# Binding the strand edge of a cyanophage beta-barrel domain

The target was a cyanophage outer membrane protein-like beta-barrel domain-containing protein.

Target sequence: MILKGIAATAATLALSGPALAGPFYANFERNDGFVGSQHGGAINELHVGVDGKLAENVSAYAQAGPAYLQPSSGDGDTQFSGKAGASVAISDSLGAYGEVSFLTGDDDASYGIKTGLRYDF

Starting minibinder: GLRLEIELDPEFVVRDGRRRFPFNNYVFDADGELVFYTRAILRIDADGRMELELEEWRDGVRAVVPFDVDDDAEVLRLVREQLERAIEFLRSQ

A model of the two together, with the target as the first chain:
């Protein structure tokens, strides 16, 4: 079988503690893209965010900060990105979540929507 | 216990006009570690041409199979199959 296409690997490091007062947090995330086994580029994001509960079964967050884009070849690029999302517990085992996001560019911004279901067995 | 996450996570694809729509099925163990996944990644170019990439990962081994597709029913069937493979993994645990 011949491998084709792009694969992405996500790595996330979340930091919380006494350095950030209240419901605030810092989050570092690196996402690597691959074409087969070859590295196709990366995005590094350092965000400051806030999270909290909107209801007993609903939580939400928002975060934003610099984003460093590293193409597989050529110069890196510094932009800004952010995301905001919420999750709802439907039952003790089932939940749903959604997130909207943006990433700036030199000319145009990009936008994303993530949705998902979570089931704990 | 194990956790299944079913996720649609379109990537920001602004520079080449090609859109990516990953349909991801992740299985995590009780410690929150990823132990299995399948993905169906639909790519649509500016001309509307579709390509589907199927991916499975288990125990550090990743397998990837690309397809050219032009039938929405086949895309949906293959996306469903990737979820069924994740459920089968869960049942085998």
């Amino acid at each position: 079988m011949i491998l084709k296409g792009i694969a992405a690997t996500a790595a996330t490091l979340a930091l919380s503690g006494p350095a950030l007062a209240g419901p605030f947090y810092a989050n570092f995330e690196r996402n690597d893209g691959f074409v087969g086994s070859q590295h196709g580029g990366a995005i590094n994001e350092l965000h400051v965010g806030v999270d909290g509960k909107l209801a007993e079964n609903v939580s939400a967050y928002a975060q934003a900060g610099p984003a460093y884009l590293q193409p597989s070849s050529g110069d890196g690029d510094t932009q800004f990105s952010g995301k905001a999302g919420a999750s709802v517990a439907i039952s003790d085992s089932l939940g749903a979540y959604g997130e909207v996001s943006f990433l700036t560019g030199d000319d145009d911004a990009s936008y994303g929507i993530k949705t998902g279901l979570r089931y704990d067995f | 216990g194990l956790r299944l996450e079913i996720e649609l996570d379109p990537e920001f694809v602004v520079r080449d006009g090609r859109r990516r729509f990953p349909f991801n099925n992740y299985v995590f163990d009780a410690d929150g570690e990823l132990v299995f996944y399948t993905r169906a990644i639909l790519r649509i170019d500016a001309d509307g041409r579709m390509e589907l990439e199927l991916e499975e990962w288990r125990d550090g081994v990743r397998a990837v199979v690309p397809f050219d597709v032009d039938d929405d029913a086949e895309v949906l069937r293959l996306v469903r199959e990737q979820l069924e493979r994740a459920i089968e993994f869960l049942r085998s645990q």

All structures and binding effects described here were computed, and none was measured.

## The binder's first strand

The first mutant, Ile6→Leu + Leu8→Gln + Pro10→Val, left predicted binding about unchanged. Binder positions 6 and 8 kept their backbone hydrogen bonds to the target's Leu117 and Thr115. Val10, having the amide hydrogen that proline lacks, added one to Ile113. The binder shifted, however, and its Phe12 left the target's Gly112, perhaps offsetting the new bond. The starting design was retained.

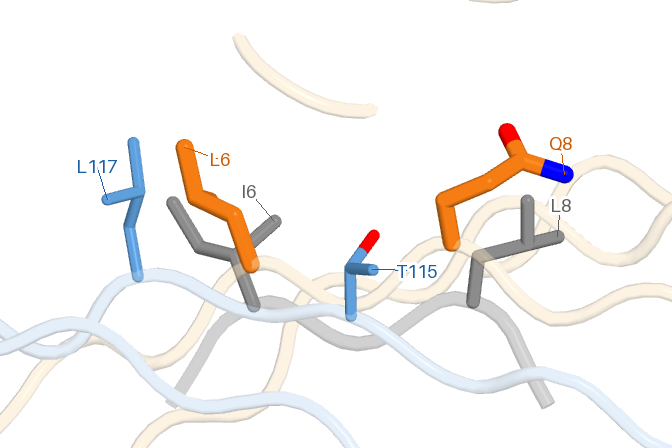
Ile6→Leu and Leu8→Gln near target Thr115 and Leu117, with old side chains gray, new ones orange and target residues blue. These views use one predicted model apiece and draw its polar contacts as dashes; some don't hold up in repeat predictions, and the text doesn't count them.

Glu7→Phe + Val65→Ser gave a predicted loss, with no reliable binding arrangement. Glu7 had hydrogen-bonded to the target's Tyr97 and rested against Lys114, whereas Val65 had no consistent contact. Phenylalanine cannot replace that polar bond, a plausible cause of the loss.

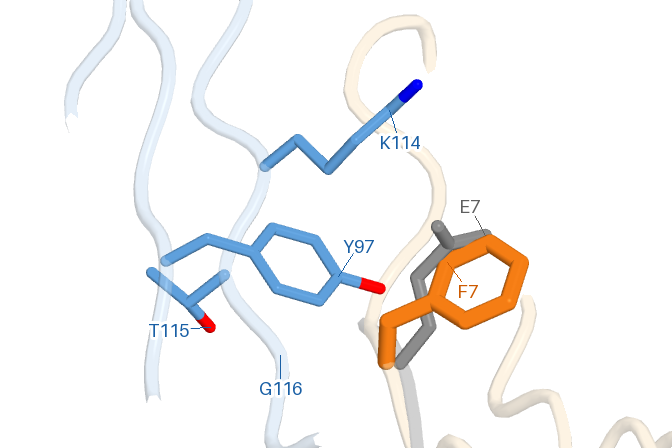
Glu7→Phe, overlaid on the earlier pose, near target Tyr97 and Lys114.

Arg3→Ala + Ile6→Pro + Glu55→Asn + Pro66→Arg ranked worse and could not be placed with confidence. Arg3 had formed a salt bridge with the target's Asp120, and Pro66 had lain against its Lys4. Proline at position 6 probably also disrupted backbone pairing with Leu117, but no edit was tested separately.

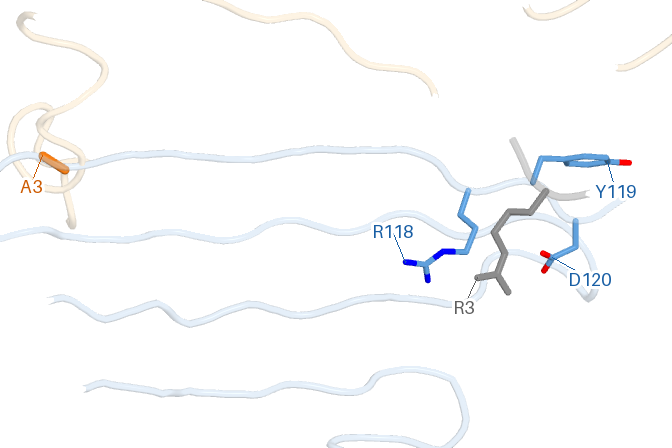
Arg3→Ala, overlaid on the earlier pose, near target Arg118 and Asp120.

Gly1→Trp alone was predicted to diminish binding, leaving the pose uncertain. The glycine had only grazed the target's terminal Phe121, so lost contacts did not explain the result.

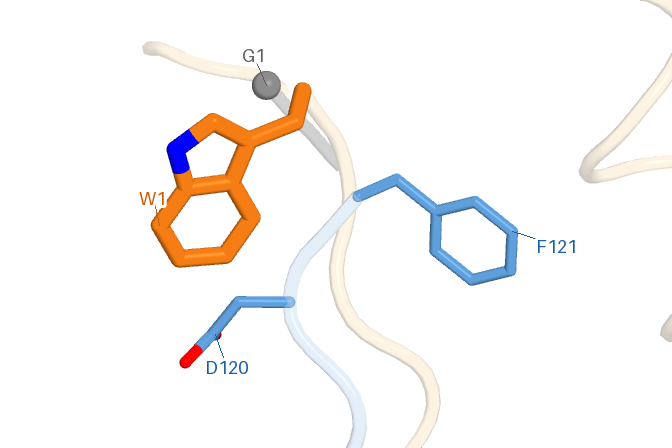
Gly1→Trp, overlaid on the earlier pose, near target Asp120 and Phe121.

With Glu11→Asp + Arg39→Leu + Arg62→Lys, computed binding went down and no dependable complex emerged. The original residues had merely brushed the target around Ala7, Ala8 and Gly36, which left the cause unclear.

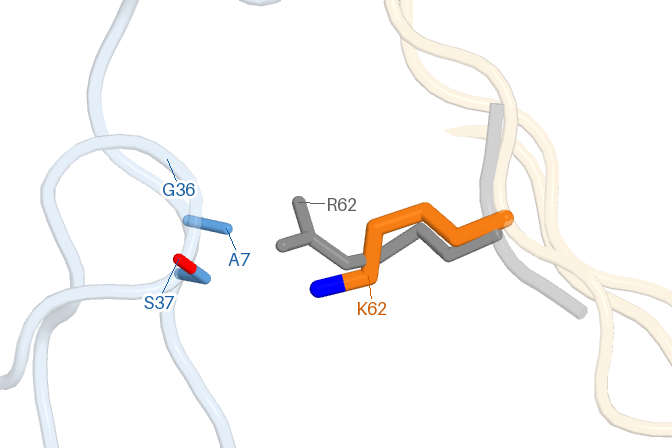
Arg62→Lys, overlaid on the earlier pose, near target Ala7 and Gly36.

Leu8→His + Asp9→Glu was predicted to bind worse, again without a trustworthy pose. Leu8 had paired with the target's Thr115, and Asp9 had lain against Lys114. Preserving the negative charge beside that lysine was not enough to maintain the modelled interface.

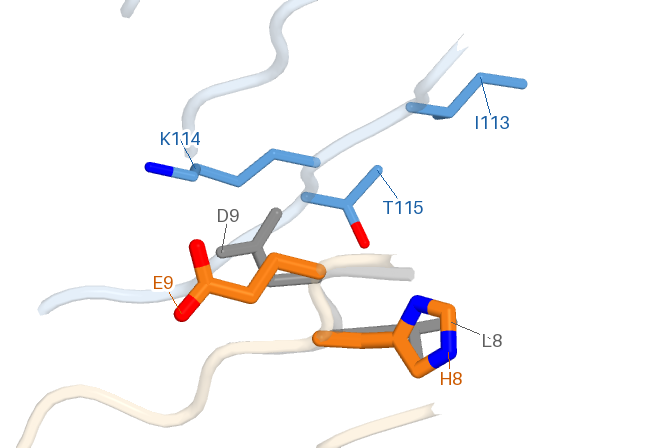
Leu8→His and Asp9→Glu near target Lys114 and Thr115.

Arg3→Gln + Leu4→Gln + Ile6→Val + Arg43→Gly brought a predicted loss and an unresolved placement. Arg43 had no regular target contact, but Arg3's bridge to Asp120 was removed, and positions 4 and 6 had paired with Tyr119 and Leu117. Their new side chains may have supported that strand less well.

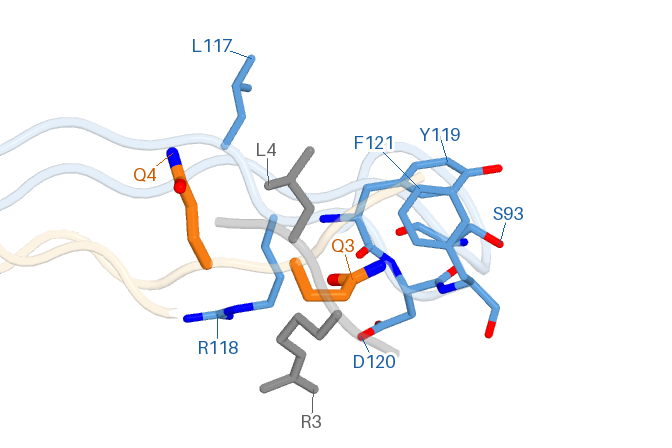
Leu4→Gln and Arg3→Gln, overlaid on the earlier pose, near target Arg118, Tyr119 and Asp120.

## The periphery and the region facing Tyr111

Glu53→Asn was predicted to boost binding and became the best design so far. Glu53, on the binder's fourth strand, had skimmed the target's Gly5 and Ile6, while the neutral asparagine made no lasting contact. The binder repositioned, and Phe12 gained a backbone hydrogen bond with the target's Tyr111, suggesting an indirect benefit.

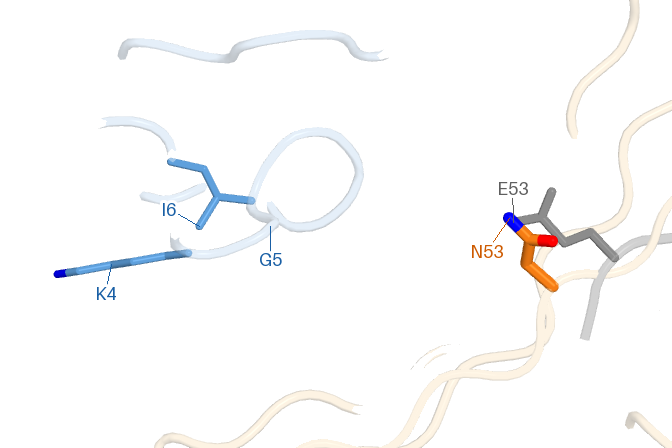
Glu53→Asn near target Lys4, Gly5 and Ile6.

Added to that design, Pro10→Phe + Glu11→Ile + Phe12→Ile + Arg62→Tyr produced a predicted gain and was carried forward. Phe10 formed a backbone bond with the target's Ile113, and Ile12 kept the one with Tyr111 while giving up packing on Ile113. Ile11 touched only lightly, and Tyr62 had no stable contact. In the shifted pose, the binder's Val14 paired with Ala109, Val13 met Asp108, and Glu7 packed against Tyr97. Longer strand pairing probably helped, although replacing Pro10 had not sufficed in the first mutant.

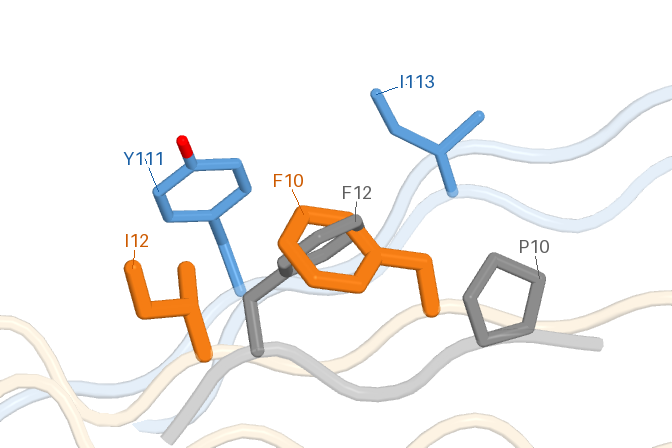
Phe12→Ile and Pro10→Phe near target Tyr111 and Ile113.

## Side chains along the paired strand

Ile6→His + Ile11→Val + Arg15→Lys ranked worse than the best design so far. His6 still paired with the target's Leu117, Val11 remained a glancing contact, and the binder's Leu4 gained packing on Tyr119. Lys15 stayed against Asp107 and Asp108 but lacked the arginine's hydrogen bond to the Asp107 backbone. That bond, or the hydrophobic character of position 6, may have mattered.

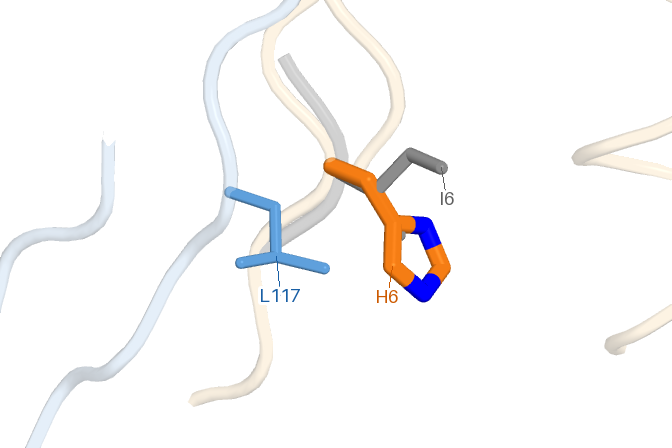
Ile6→His beside target Leu117.

Gly1→Thr + Ile6→Asn + Glu7→Asp + Phe10→Trp caused a large predicted loss, and the pose became unreliable. Glu7 had by now been both hydrogen-bonded to the target's Tyr97 and salt-bridged to Lys114. The shorter aspartate may not have reached both, and asparagine, a poor strand former, may have unsettled pairing with Leu117.

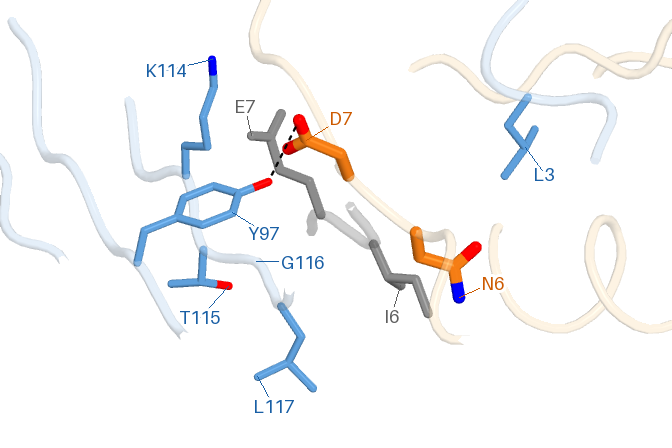
Glu7→Asp and Ile6→Asn near target Tyr97, Lys114 and Leu117.

Computed binding also fell steeply with Leu4→Val + Ile6→Asn + Glu7→Asn, which yielded no credible arrangement. All of these positions had contacted the target, and neutral Asn7 could not form the salt bridge with Lys114. Since this mutant and the preceding one each carried Asn6 and replaced Glu7, those effects could not be separated.

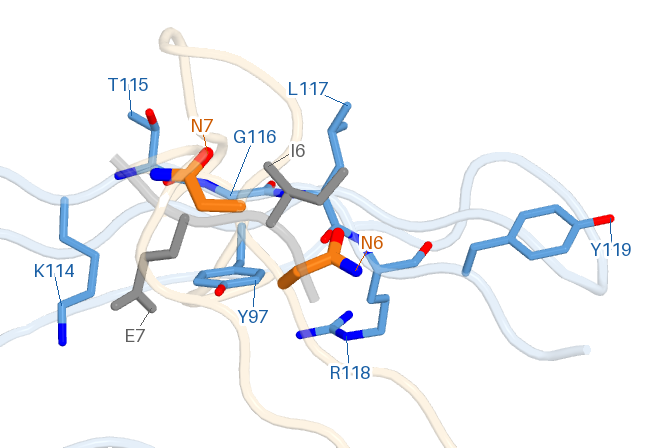
Glu7→Asn and Ile6→Asn, overlaid on the earlier pose, near target Tyr97, Lys114 and Leu117.

Leu2→Met + Ile11→Tyr was predicted to bind better and became the best design so far. Met2 preserved the backbone bond with the target's Phe121. Tyr11 lay against Gly112, which isoleucine had hardly reached; glycine's lack of a side chain leaves room for a flat ring. Elsewhere, the binder's Leu8 added a hydrogen bond to Thr115, and Arg3 exchanged its Asp120 salt bridge for simple packing.

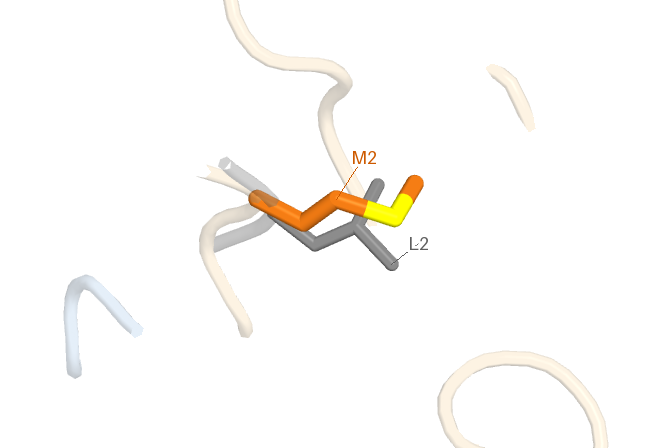
Leu2→Met, with no target residue close enough to be drawn.

## The strand ends and the loop at Asp108

Computed binding went up again with Met2→Leu + Asp9→Ala + Val13→Leu, and these edits were kept. The restored Leu2 still paired with the target's Phe121, and Ala9 rested on Lys114 without needing a charge. The longer Leu13 reached Ser110 as well as Asp108. As the binder shifted, Phe10 settled against Ile113, and Val14 and Arg15 made backbone hydrogen bonds to Asp108. These contacts apparently outweighed the loss of Leu8's extra bond and of a salt bridge from the binder's Arg18 to Asp108.

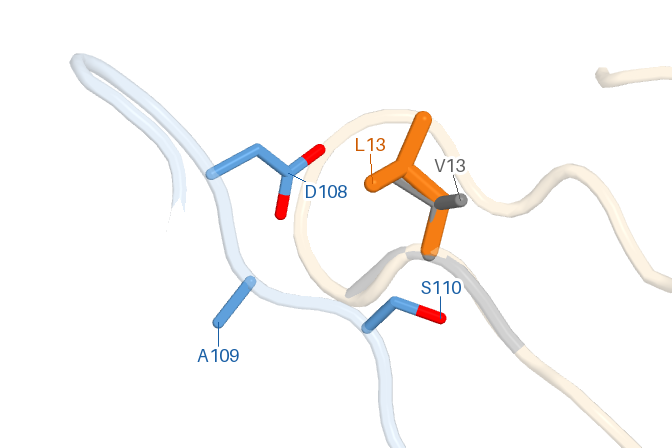
Val13→Leu near target Asp108, Ala109 and Ser110.

Leu4→Trp + Ile6→Leu + Ile12→Thr + Arg39→Trp ranked far worse. Strand pairing survived, Trp4 added packing on the target's Phe121, and Thr12 bonded to Tyr111 but no longer to Ser110. Trp39 made only a faint contact. The pose moved, the binder's Arg15 met Leu69, Glu7 lost its packing on Tyr97, and Leu13 and Val14 lost contacts with Asp108. The new contacts seemed a poor exchange for the old.

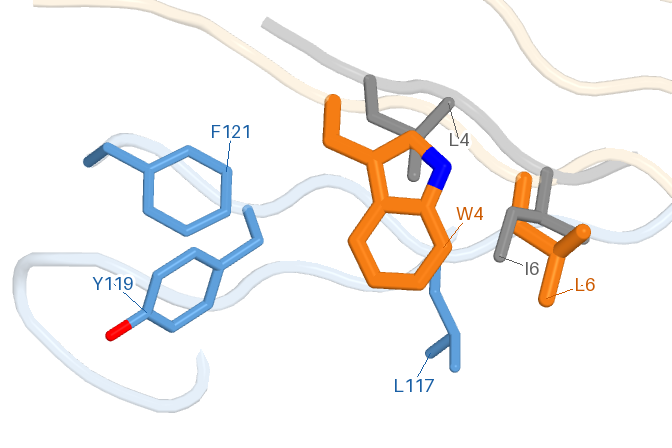
Leu4→Trp and Ile6→Leu near target Leu117, Tyr119 and Phe121.

Gly1→Met + Leu4→Gly + Arg15→Glu + Asp16→Glu was predicted to diminish binding sharply, with no convincing pose. Arg15 and Asp16 had both made backbone hydrogen bonds to the target's Asp108. Glu15 brought a negative charge toward this acidic loop, while flexible Gly4 may have loosened the pairing with Tyr119.

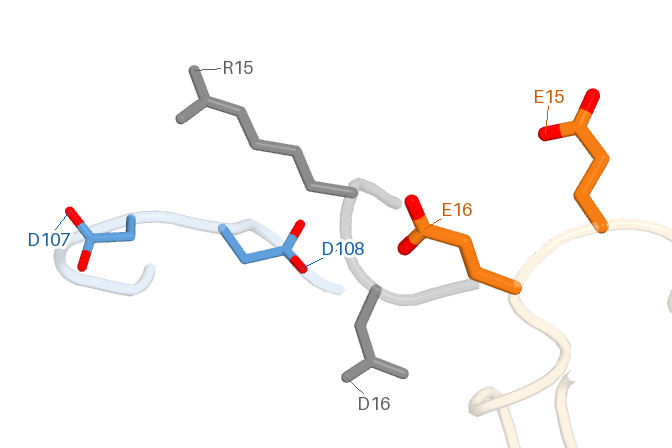
Arg15→Glu and Asp16→Glu, overlaid on the earlier pose, near target Asp107 and Asp108.

The reversion Tyr11→Ile gave a predicted loss. Packing on the target's Gly112 gave way to light contact with Ser110, Tyr111 and Gly112. Made alone, this edit showed that the predictions preferred tyrosine here, probably because its ring covered the glycine.

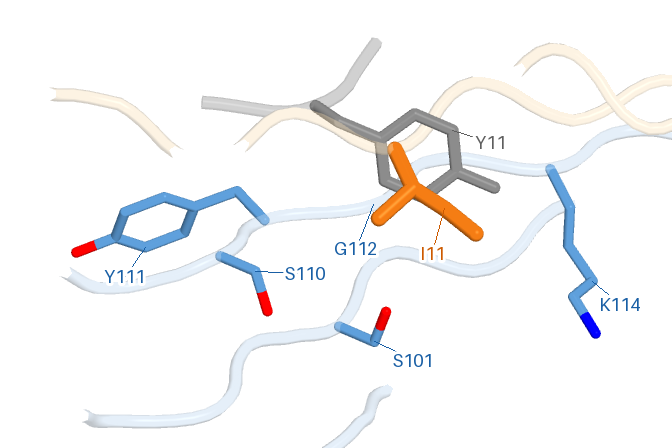
Tyr11→Ile near target Ser110, Tyr111 and Gly112.

## What this target wants from a binder

The best design overall was the one produced by Met2→Leu + Asp9→Ala + Val13→Leu. It ranked far better than the start and had a confidently modelled interface. Its net edits were Asp9→Ala + Pro10→Phe + Glu11→Tyr + Phe12→Ile + Val13→Leu + Glu53→Asn + Arg62→Tyr.

Final sequence: GLRLEIELAFYILVRDGRRRFPFNNYVFDADGELVFYTRAILRIDADGRMELNLEEWRDGVYAVVPFDVDDDAEVLRLVREQLERAIEFLRSQ

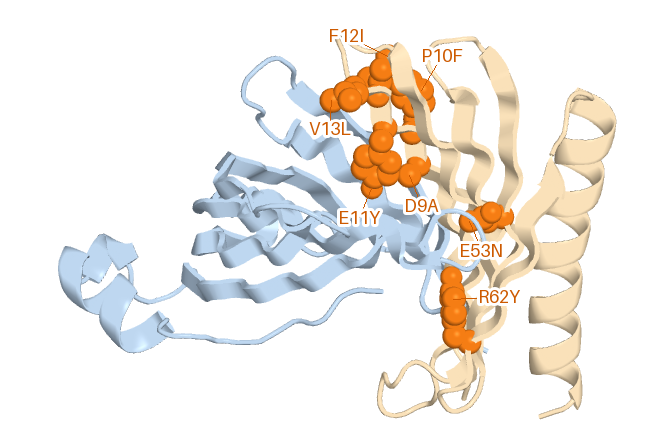
The final complex, with the target pale blue, the binder pale orange and side chains that differ from the start as orange spheres.

Above all, the predictions favored a long binder strand running antiparallel to the target's last strand. Binder Leu2, Leu4, Ile6, Leu8, Phe10, Ile12 and Val14 paired by backbone with target Phe121, Tyr119, Leu117, Thr115, Ile113, Tyr111 and Ala109, respectively. Hydrophobic side chains suited these positions, although Gln8 appeared in a mutant with unchanged predicted binding.

Between them, the favored designs had glutamate at 7 for Tyr97 and Lys114, and tyrosine at 11 over Gly112. Small Ala9 sufficed against Lys114, Leu13 reached Asp108 and Ser110, and Arg15 faced the acidic loop. Neutral asparagine was preferred to glutamate at 53. Binder Tyr62, Val64 and Leu90 supplied outlying packing on target Phe34, Gly36 and Phe121.

The predictions argued against tryptophan at position 1 and isoleucine in place of Tyr11. On the weaker evidence of combined edits, they also disfavored replacing Leu4 or Glu7, putting proline or polar residues at position 6, and bringing negative charge to position 15.